# Substitutions in a minibinder against a nuclear transport factor 2 family protein

The target is a nuclear transport factor 2 family protein from Hyphomicrobiales.

Target sequence: MTQDSSEEAAIRAAESALYAAMIAVDLAALDKVLSPDLSYIHSTAVAEGKAEYLDRVKARHYDYNSIASRDVVMRIRGDLAVMNGTLDMAVATAGGPNLMMTLLFVLIWTKQDGRWLLSLRQAINAGVRPA

Starting binder sequence: GMTPFERALDRQLDRLLEELERDNSEEARELREIIEALKRALRSKDPGREAFQVLEQLQRVKERHRFNPMLDAIVNEIENIIVDVFFFGRRRNR

In silico complex, binder last:
């Protein structure tokens, strides 16, 4: 495995940990994978820093049943990585039916103290339908 | 009644109706009906449930038509508003 392949595998593991923590509403796991300088921009143009995002996760604003990425392209430049692709998210509502979101996304990862942390997430709507 | 956030969404829906004002196509007519249904959902006792019913109607409209780029953008905006209702609208069980 080349150096870039090893770093790519580490970033993909961080991505998987992020999605698992979002689904599980695991604040401690989120804190470990999110950079202190996080900018999280929802497809609806709502933008949050790390503290605000975690507060809204704690308040159960976001309720995901599944999160999967596909068609992922990654470019690694030292301690910076840019990842883009397509994201399929199943969103639950409180006591209601679910919806499926398809998003085009960009993630920016930064390597800090040997770990890849999420510094930016931006997504745009590519389709919303009943799940 | 509507929260300030939901009132902002209602105003955004009004702007979408203005964008459709001169389009006499069948697909534009159906999208106006979708927008009006979503405006009613925002005023209802259960905006999330009603907005989901609008999403089901919108899916059927999308299956019946091909949209030019302007109408695609309006559909995208409607979908974003529906997601905003789910994330940030009035919540009865909190």
């Amino acid at each position: 495995m080349t150096q870039d392949s090893s770093e790519e595998a580490a970033i993909r593991a961080a991505e998987s940990a992020l999605y698992a923590a979002m689904i599980a509403v695991d604040l401690a796991a989120l804190d470990k994978v999110l950079s202190p300088d996080l900018s999280y921009i929802h497809s609806t143009a709502v933008a949050e820093g790390k503290a605000e995002y975690l507060d809204r996760v704690k308040a159960r604003h976001y309720d995901y049943n599944s999160i999967a990425s596909r068609d992922v392209v990654m470019r690694i430049r030292g301690d910076l990585a840019v990842m883009n692709g397509t994201l399929d998210m199943a969103v639950a509502t409180a006591g209601g039916p679910n919806l499926m979101m398809t998003l085009l996304f960009v993630l920016i990862w930064t390597k800090q103290d040997g770990r890849w942390l999420l510094s930016l997430r931006q997504a745009i709507n590519a389709g919303v339908r009943p799940a | 009644g509507m929260t300030p956030f939901e009132r902002a969404l209602d105003r955004q829906l009004d702007r979408l109706l203005e964008e459709l004002e001169r389009d006499n196509s069948e697909e534009a007519r159906e999208l106006r009906e979708i927008i009006e249904a979503l405006k009613r959902a925002l005023r209802s006792k259960d905006p999330g449930r009603e907005a989901f019913q609008v999403l089901e109607q919108l899916q059927r409209v999308k299956e019946r038509h091909r949209f030019n780029p302007m109408l695609d953008a309006i559909v995208n905006e409607i979908e974003n508003i529906i997601v905003d209702v789910f994330f940030f609208g009035r919540r009865r069980n909190r």

All structures and effects on binding described here are predicted by computation, and none has been measured.

## 1. F52->Y and N80->F

The binder substitutions F52->Y, in helix 3, and N80->F, in helix 4, are together expected to hurt. In the parent sequence, F52 rests against target P97 and P130, and N80 hydrogen-bonds to target N125. The mutant has no reliable pose. Phenylalanine cannot make the side-chain hydrogen bond of N80, but that loss cannot be separated from the effect of the new hydroxyl at position 52.

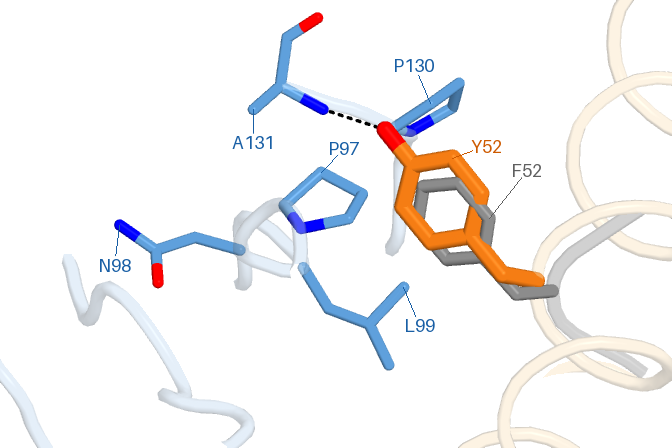
F52->Y near target P97, L99 and P130, with the old side chain gray, the new one orange and target residues blue. Only one of the repeated predictions is pictured each time, with dashes for its possible hydrogen bonds; some don't hold up in repeat predictions, and the text doesn't count them.

## 2. F86->M and R91->E

Combining F86->M in helix 4 with R91->E in the following loop leaves predicted binding about the same, and the parent sequence stays. F86 touches target T93 and L99, whereas M86 reaches only L99. R91 hydrogen-bonds to target H61, whereas E91 finds no lasting partner. The lost contacts may matter little, or the substitutions may offset each other.

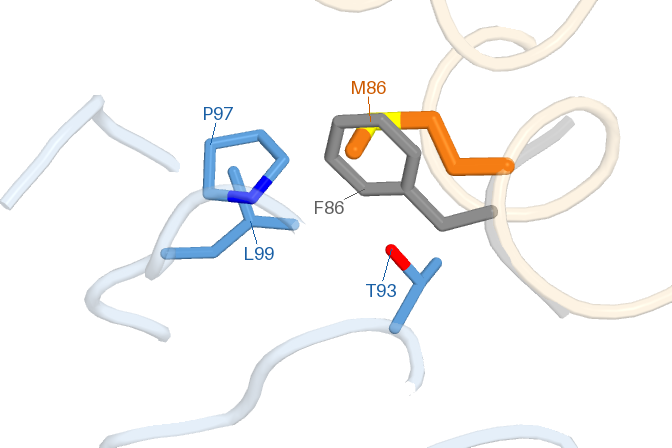
F86->M beside target T93, P97 and L99.

## 3. E56->I and Q59->R

With E56->I and Q59->R in helix 3, the mutant is less likely to bind, by the model. Both original side chains lie against target P130. A branched hydrophobe and a longer, positive side chain may fit this site poorly, but the mutant cannot be placed with confidence, so the cause remains open.

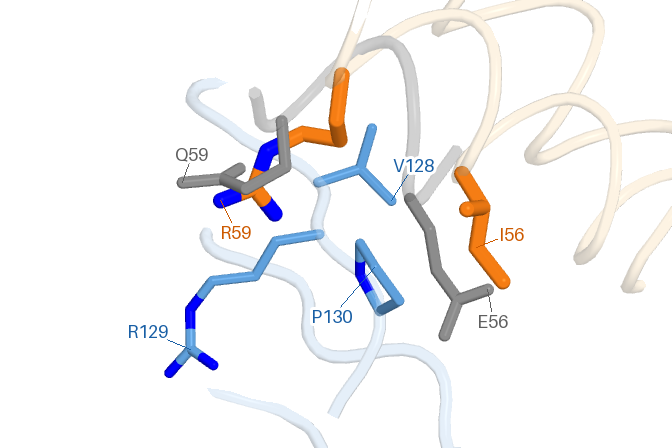
E56->I and Q59->R near target V128, R129 and P130.

## 4. F86->H

On making F86->H in helix 4, the modelled interface improves greatly, and this mutant becomes the parent sequence. Histidine keeps the contacts with target T93 and L99 and adds P97. Binder F87 gains packing against target A92 and T93, while binder R91 no longer rests on target H61. The smaller, more polar ring may let the helix end settle against this target loop.

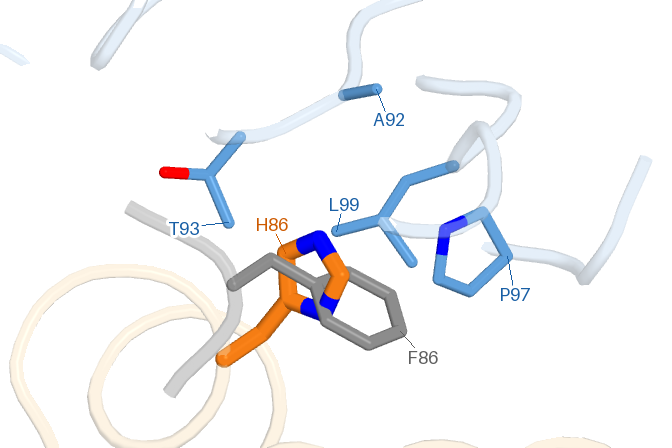
F86->H among target A92, T93, P97 and L99.

## 5. K62->Y

The calculation strongly disfavors K62->Y in helix 3. In the parent sequence, lysine hydrogen-bonds to the backbone of target V128, while tyrosine makes no persistent target contact. A flexible side chain ending in an amine probably reaches this backbone in a way that a rigid ring cannot.

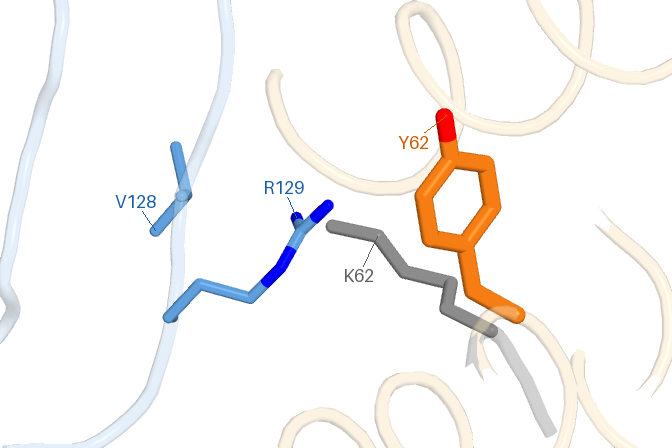
K62->Y beside target V128 and R129.

## 6. L55->M and F87->S

When L55->M in helix 3 accompanies F87->S in helix 4, the modelled interface deteriorates sharply. L55 lies along target V128, R129 and P130, whereas M55 touches L99 and V128. F87 contacts target Y62, V91, A92, T93 and L99, and its backbone hydrogen-bonds to H61; serine only grazes Y62 and V91.

Contacts shift elsewhere too: binder V83 and D84 leave target T44, while binder N76 and N80 gain hydrogen bonds to target N125 and S43, respectively. Losing the ring is a plausible cause of the decline, although this mutant does not isolate it.

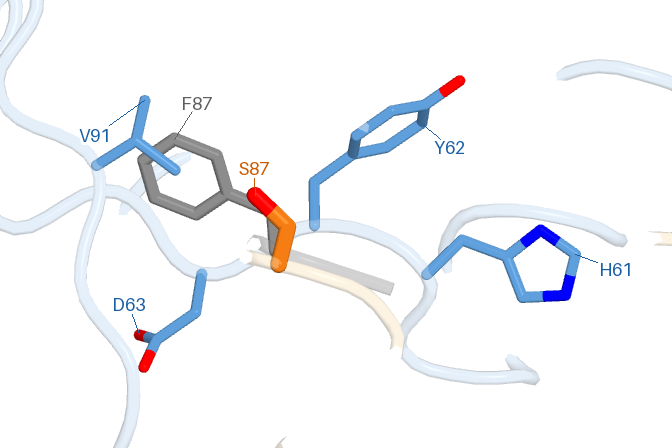
F87->S near target H61, Y62 and V91, with the old binder laid onto the new pose.

## 7. D84->S and F88->Y

The helix 4 pair D84->S and F88->Y is expected to help, and both enter the parent sequence. D84 packs against target T44, which serine only brushes. F88 contacts target V46, H61 and Y62; tyrosine exchanges H61 for T44 and adds a hydrogen bond to Y62. A ring with a hydroxyl seems suited to this partly polar patch, though removing the charge at position 84 may also contribute.

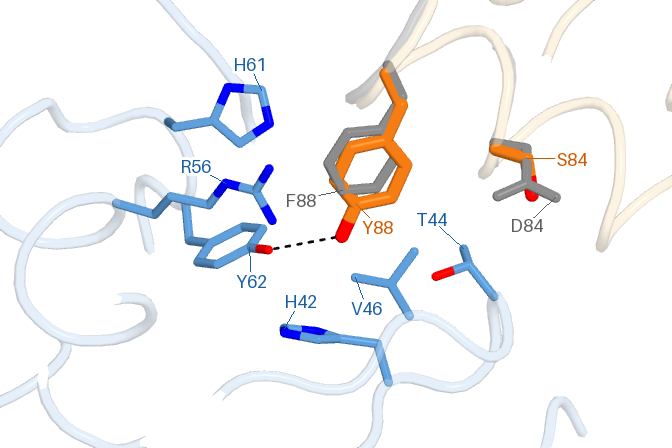
D84->S and F88->Y with target T44, V46, H61 and Y62.

## 8. E79->R and R91->W

A mutant carrying E79->R in helix 4 and R91->W in the loop is much less likely to bind, by the model. E79 hydrogen-bonds to target N125 and lies against G127 and V128, while R91 only skims target T93. No dependable pose emerges. The charge reversal at the more engaged position is the likelier cause, but the bulky tryptophan cannot be excluded.

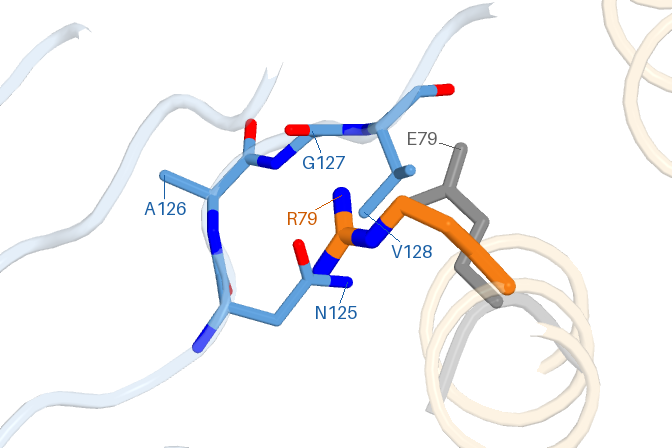
E79->R near target N125, G127 and V128, with the mutant laid onto the earlier design's pose.

## 9. N76->R and H86->M

Together, N76->R and H86->M in helix 4 are favored by the calculation and are carried forward. N76 touches target N125 and hydrogen-bonds to its backbone. R76 bonds to N125 through its own backbone and extends the packing to target A126. M86 retains target L99 but gives up the histidine's contacts with T93 and P97. Arginine's reach may outweigh that loss, although neither substitution is tested alone.

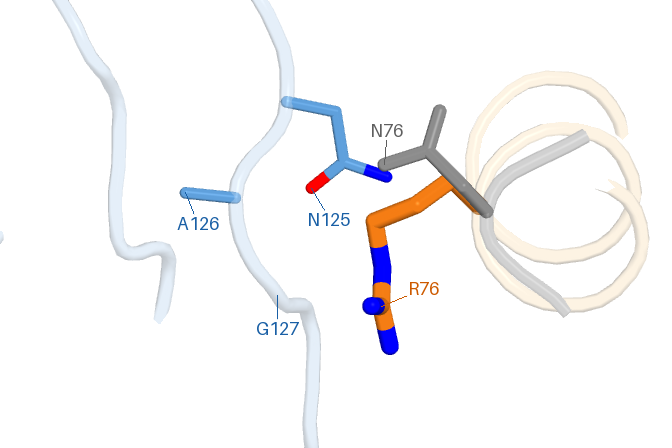
N76->R alongside target N125, A126 and G127.

## 10. F52->Y and V83->G

Introducing F52->Y in helix 3 with V83->G in helix 4 is expected to hurt severely. F52 covers target P97, L99 and P130, and V83 sits among target T44, M101 and V128. The mutant's placement is uncertain. Glycine removes nonpolar packing and tends to destabilize helices, which could explain the result, but F52->Y also appears in the disfavored mutant 1 and may share responsibility.

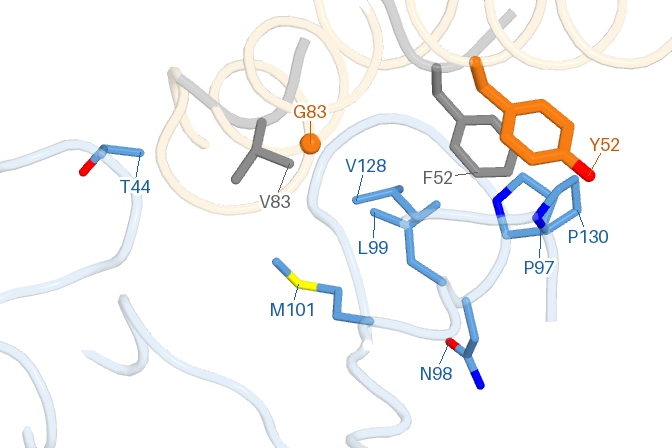
F52->Y and V83->G with target T44, P97, M101, V128 and P130.

## 11. E79->M and V83->F

The helix 4 substitutions E79->M and V83->F are heavily disfavored by the calculation, which yields no reliable complex. Methionine cannot reproduce the hydrogen bonds from E79 to target N125 and the V128 backbone. Phenylalanine may be too large for the valine's place among target T44, M101 and V128. Either could account for the decline.

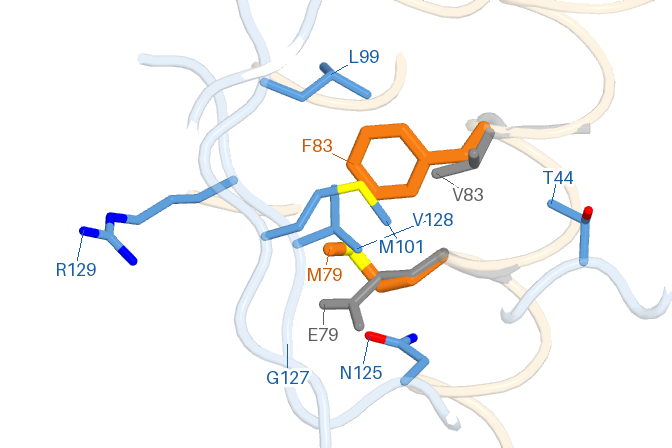
E79->M and V83->F near target T44, M101, N125 and V128, with the mutant laid onto the earlier design's pose.

## 12. F87->L

With F87->L in helix 4, the modelled interface deteriorates. Leucine preserves the backbone hydrogen bond to target H61 and the contact with T93, but loses Y62, V91 and A92. Neighboring binder Y88 also loses packing against target T44, R56 and Y62. Hydrophobicity alone appears insufficient here: the broad ring probably fills the site and helps position its neighbor.

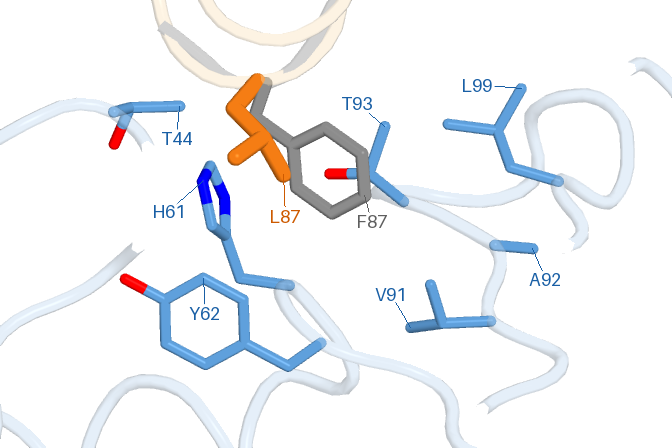
F87->L among target H61, Y62, V91, A92 and T93.

## 13. R76->F

R76->F in helix 4 makes the design far less likely to bind, by the model. The backbone hydrogen bond to target N125 and the contact with A126 persist, but packing against N125 disappears, as does the hydrogen bond from binder R91 to target T93. This site may prefer polar side chains such as arginine or asparagine, though the modest contact changes do not fully explain so large an effect.

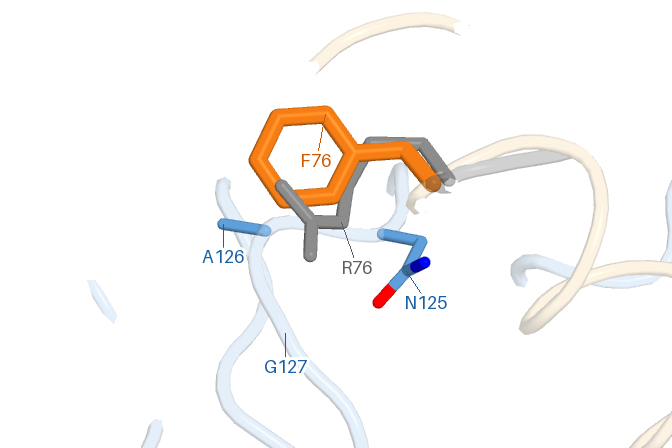
R76->F alongside target N125, A126 and G127.

## 14. E79->I and F87->T

Pairing E79->I with F87->T in helix 4 is expected to hurt greatly. No bound arrangement is predicted with confidence. Isoleucine lacks the carboxylate that bonds to target N125 and V128, and threonine is probably too short to span target Y62, V91, A92 and T93. Their separate effects are unresolved.

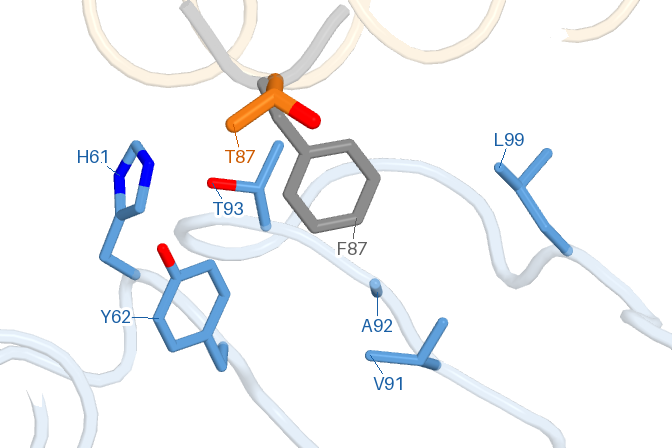
F87->T near target Y62, V91, A92 and T93, with the mutant laid onto the earlier design's pose.

## 15. F87->D

After F87->D in helix 4, the modelled interface deteriorates severely. Aspartate hydrogen-bonds to target H61 but keeps none of the ring's packing. Binder V83 loses target M101, binder Y88 loses target T44 and V46, and binder R91 approaches the like-charged target R56. New contacts from binder Q59 to target R129 and from binder R90 to target A94 do not compensate. A small, charged group appears to suit this largely nonpolar site even less than leucine does.

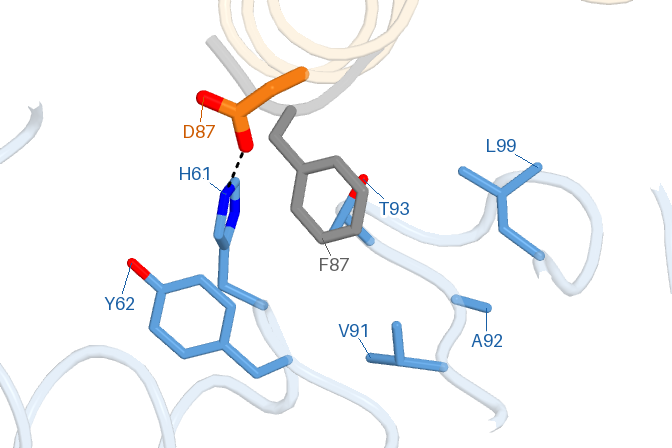
F87->D among target H61, Y62, V91, A92 and T93.

## 16. N80->D and M86->Y

The calculation is essentially indifferent to N80->D with M86->Y in helix 4, so the parent sequence is retained. D80 maintains the hydrogen bond to target N125 and adds packing there. Whereas M86 touches only target L99, Y86 also reaches A92, T93 and P97 and hydrogen-bonds to the T93 and P97 backbones. Binder V83 and F87 gain target L99, while binder R91 loses its bond to target T93. The contacts do not explain why this fuller interface brings no predicted gain.

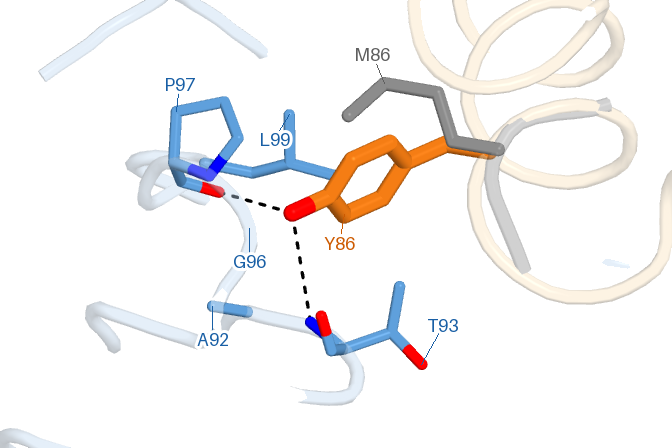
M86->Y beside target A92, T93, P97 and L99.

## The final design and what the target favors

The best design overall is mutant 9, which differs from the start by N76->R, D84->S, F86->M and F88->Y. By the model, it is far more likely to bind than the starting binder, and its interface is predicted with confidence.

Final binder sequence: GMTPFERALDRQLDRLLEELERDNSEEARELREIIEALKRALRSKDPGREAFQVLEQLQRVKERHRFNPMLDAIVREIENIIVSVMFYGRRRNR

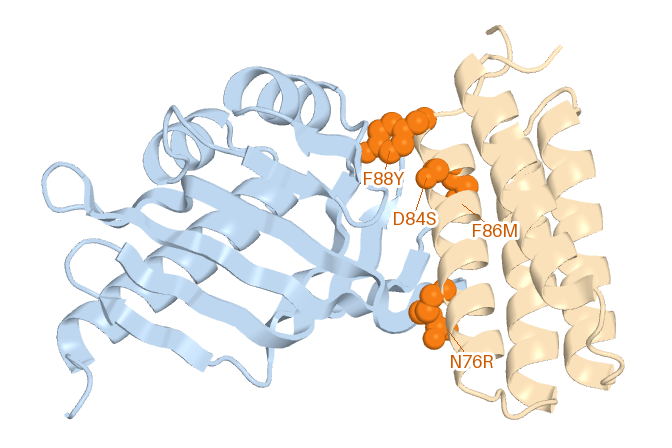
The whole final complex, with the target pale blue, the binder pale orange and side chains that differ from the start as orange spheres.

The predictions favor aromatic packing at the end of binder helix 4. The clearest preference is for F87 against target Y62, V91, A92 and T93, where leucine is disfavored and aspartate much more so. Beside it, Y88 bonds to target Y62 and is favored together with binder S84. Position 86 is more permissive: histidine is strongly favored over phenylalanine, and methionine and tyrosine are accommodated in paired substitutions.

Along target N125 to V128, the predictions favor polar binder residues, with K62, R76, E79 and N80 supplying hydrogen bonds. Aromatic replacements at 62 and 76 are expected to hurt. Paired substitutions also suggest keeping glutamate at 79, a compact valine at 83 against target M101 and V128, and the helix 3 residues F52, L55, E56 and Q59 around target P130. Glycine or phenylalanine at 83, nonpolar or positive residues at 79, and small polar residues at 87 appear only in strongly disfavored mutants.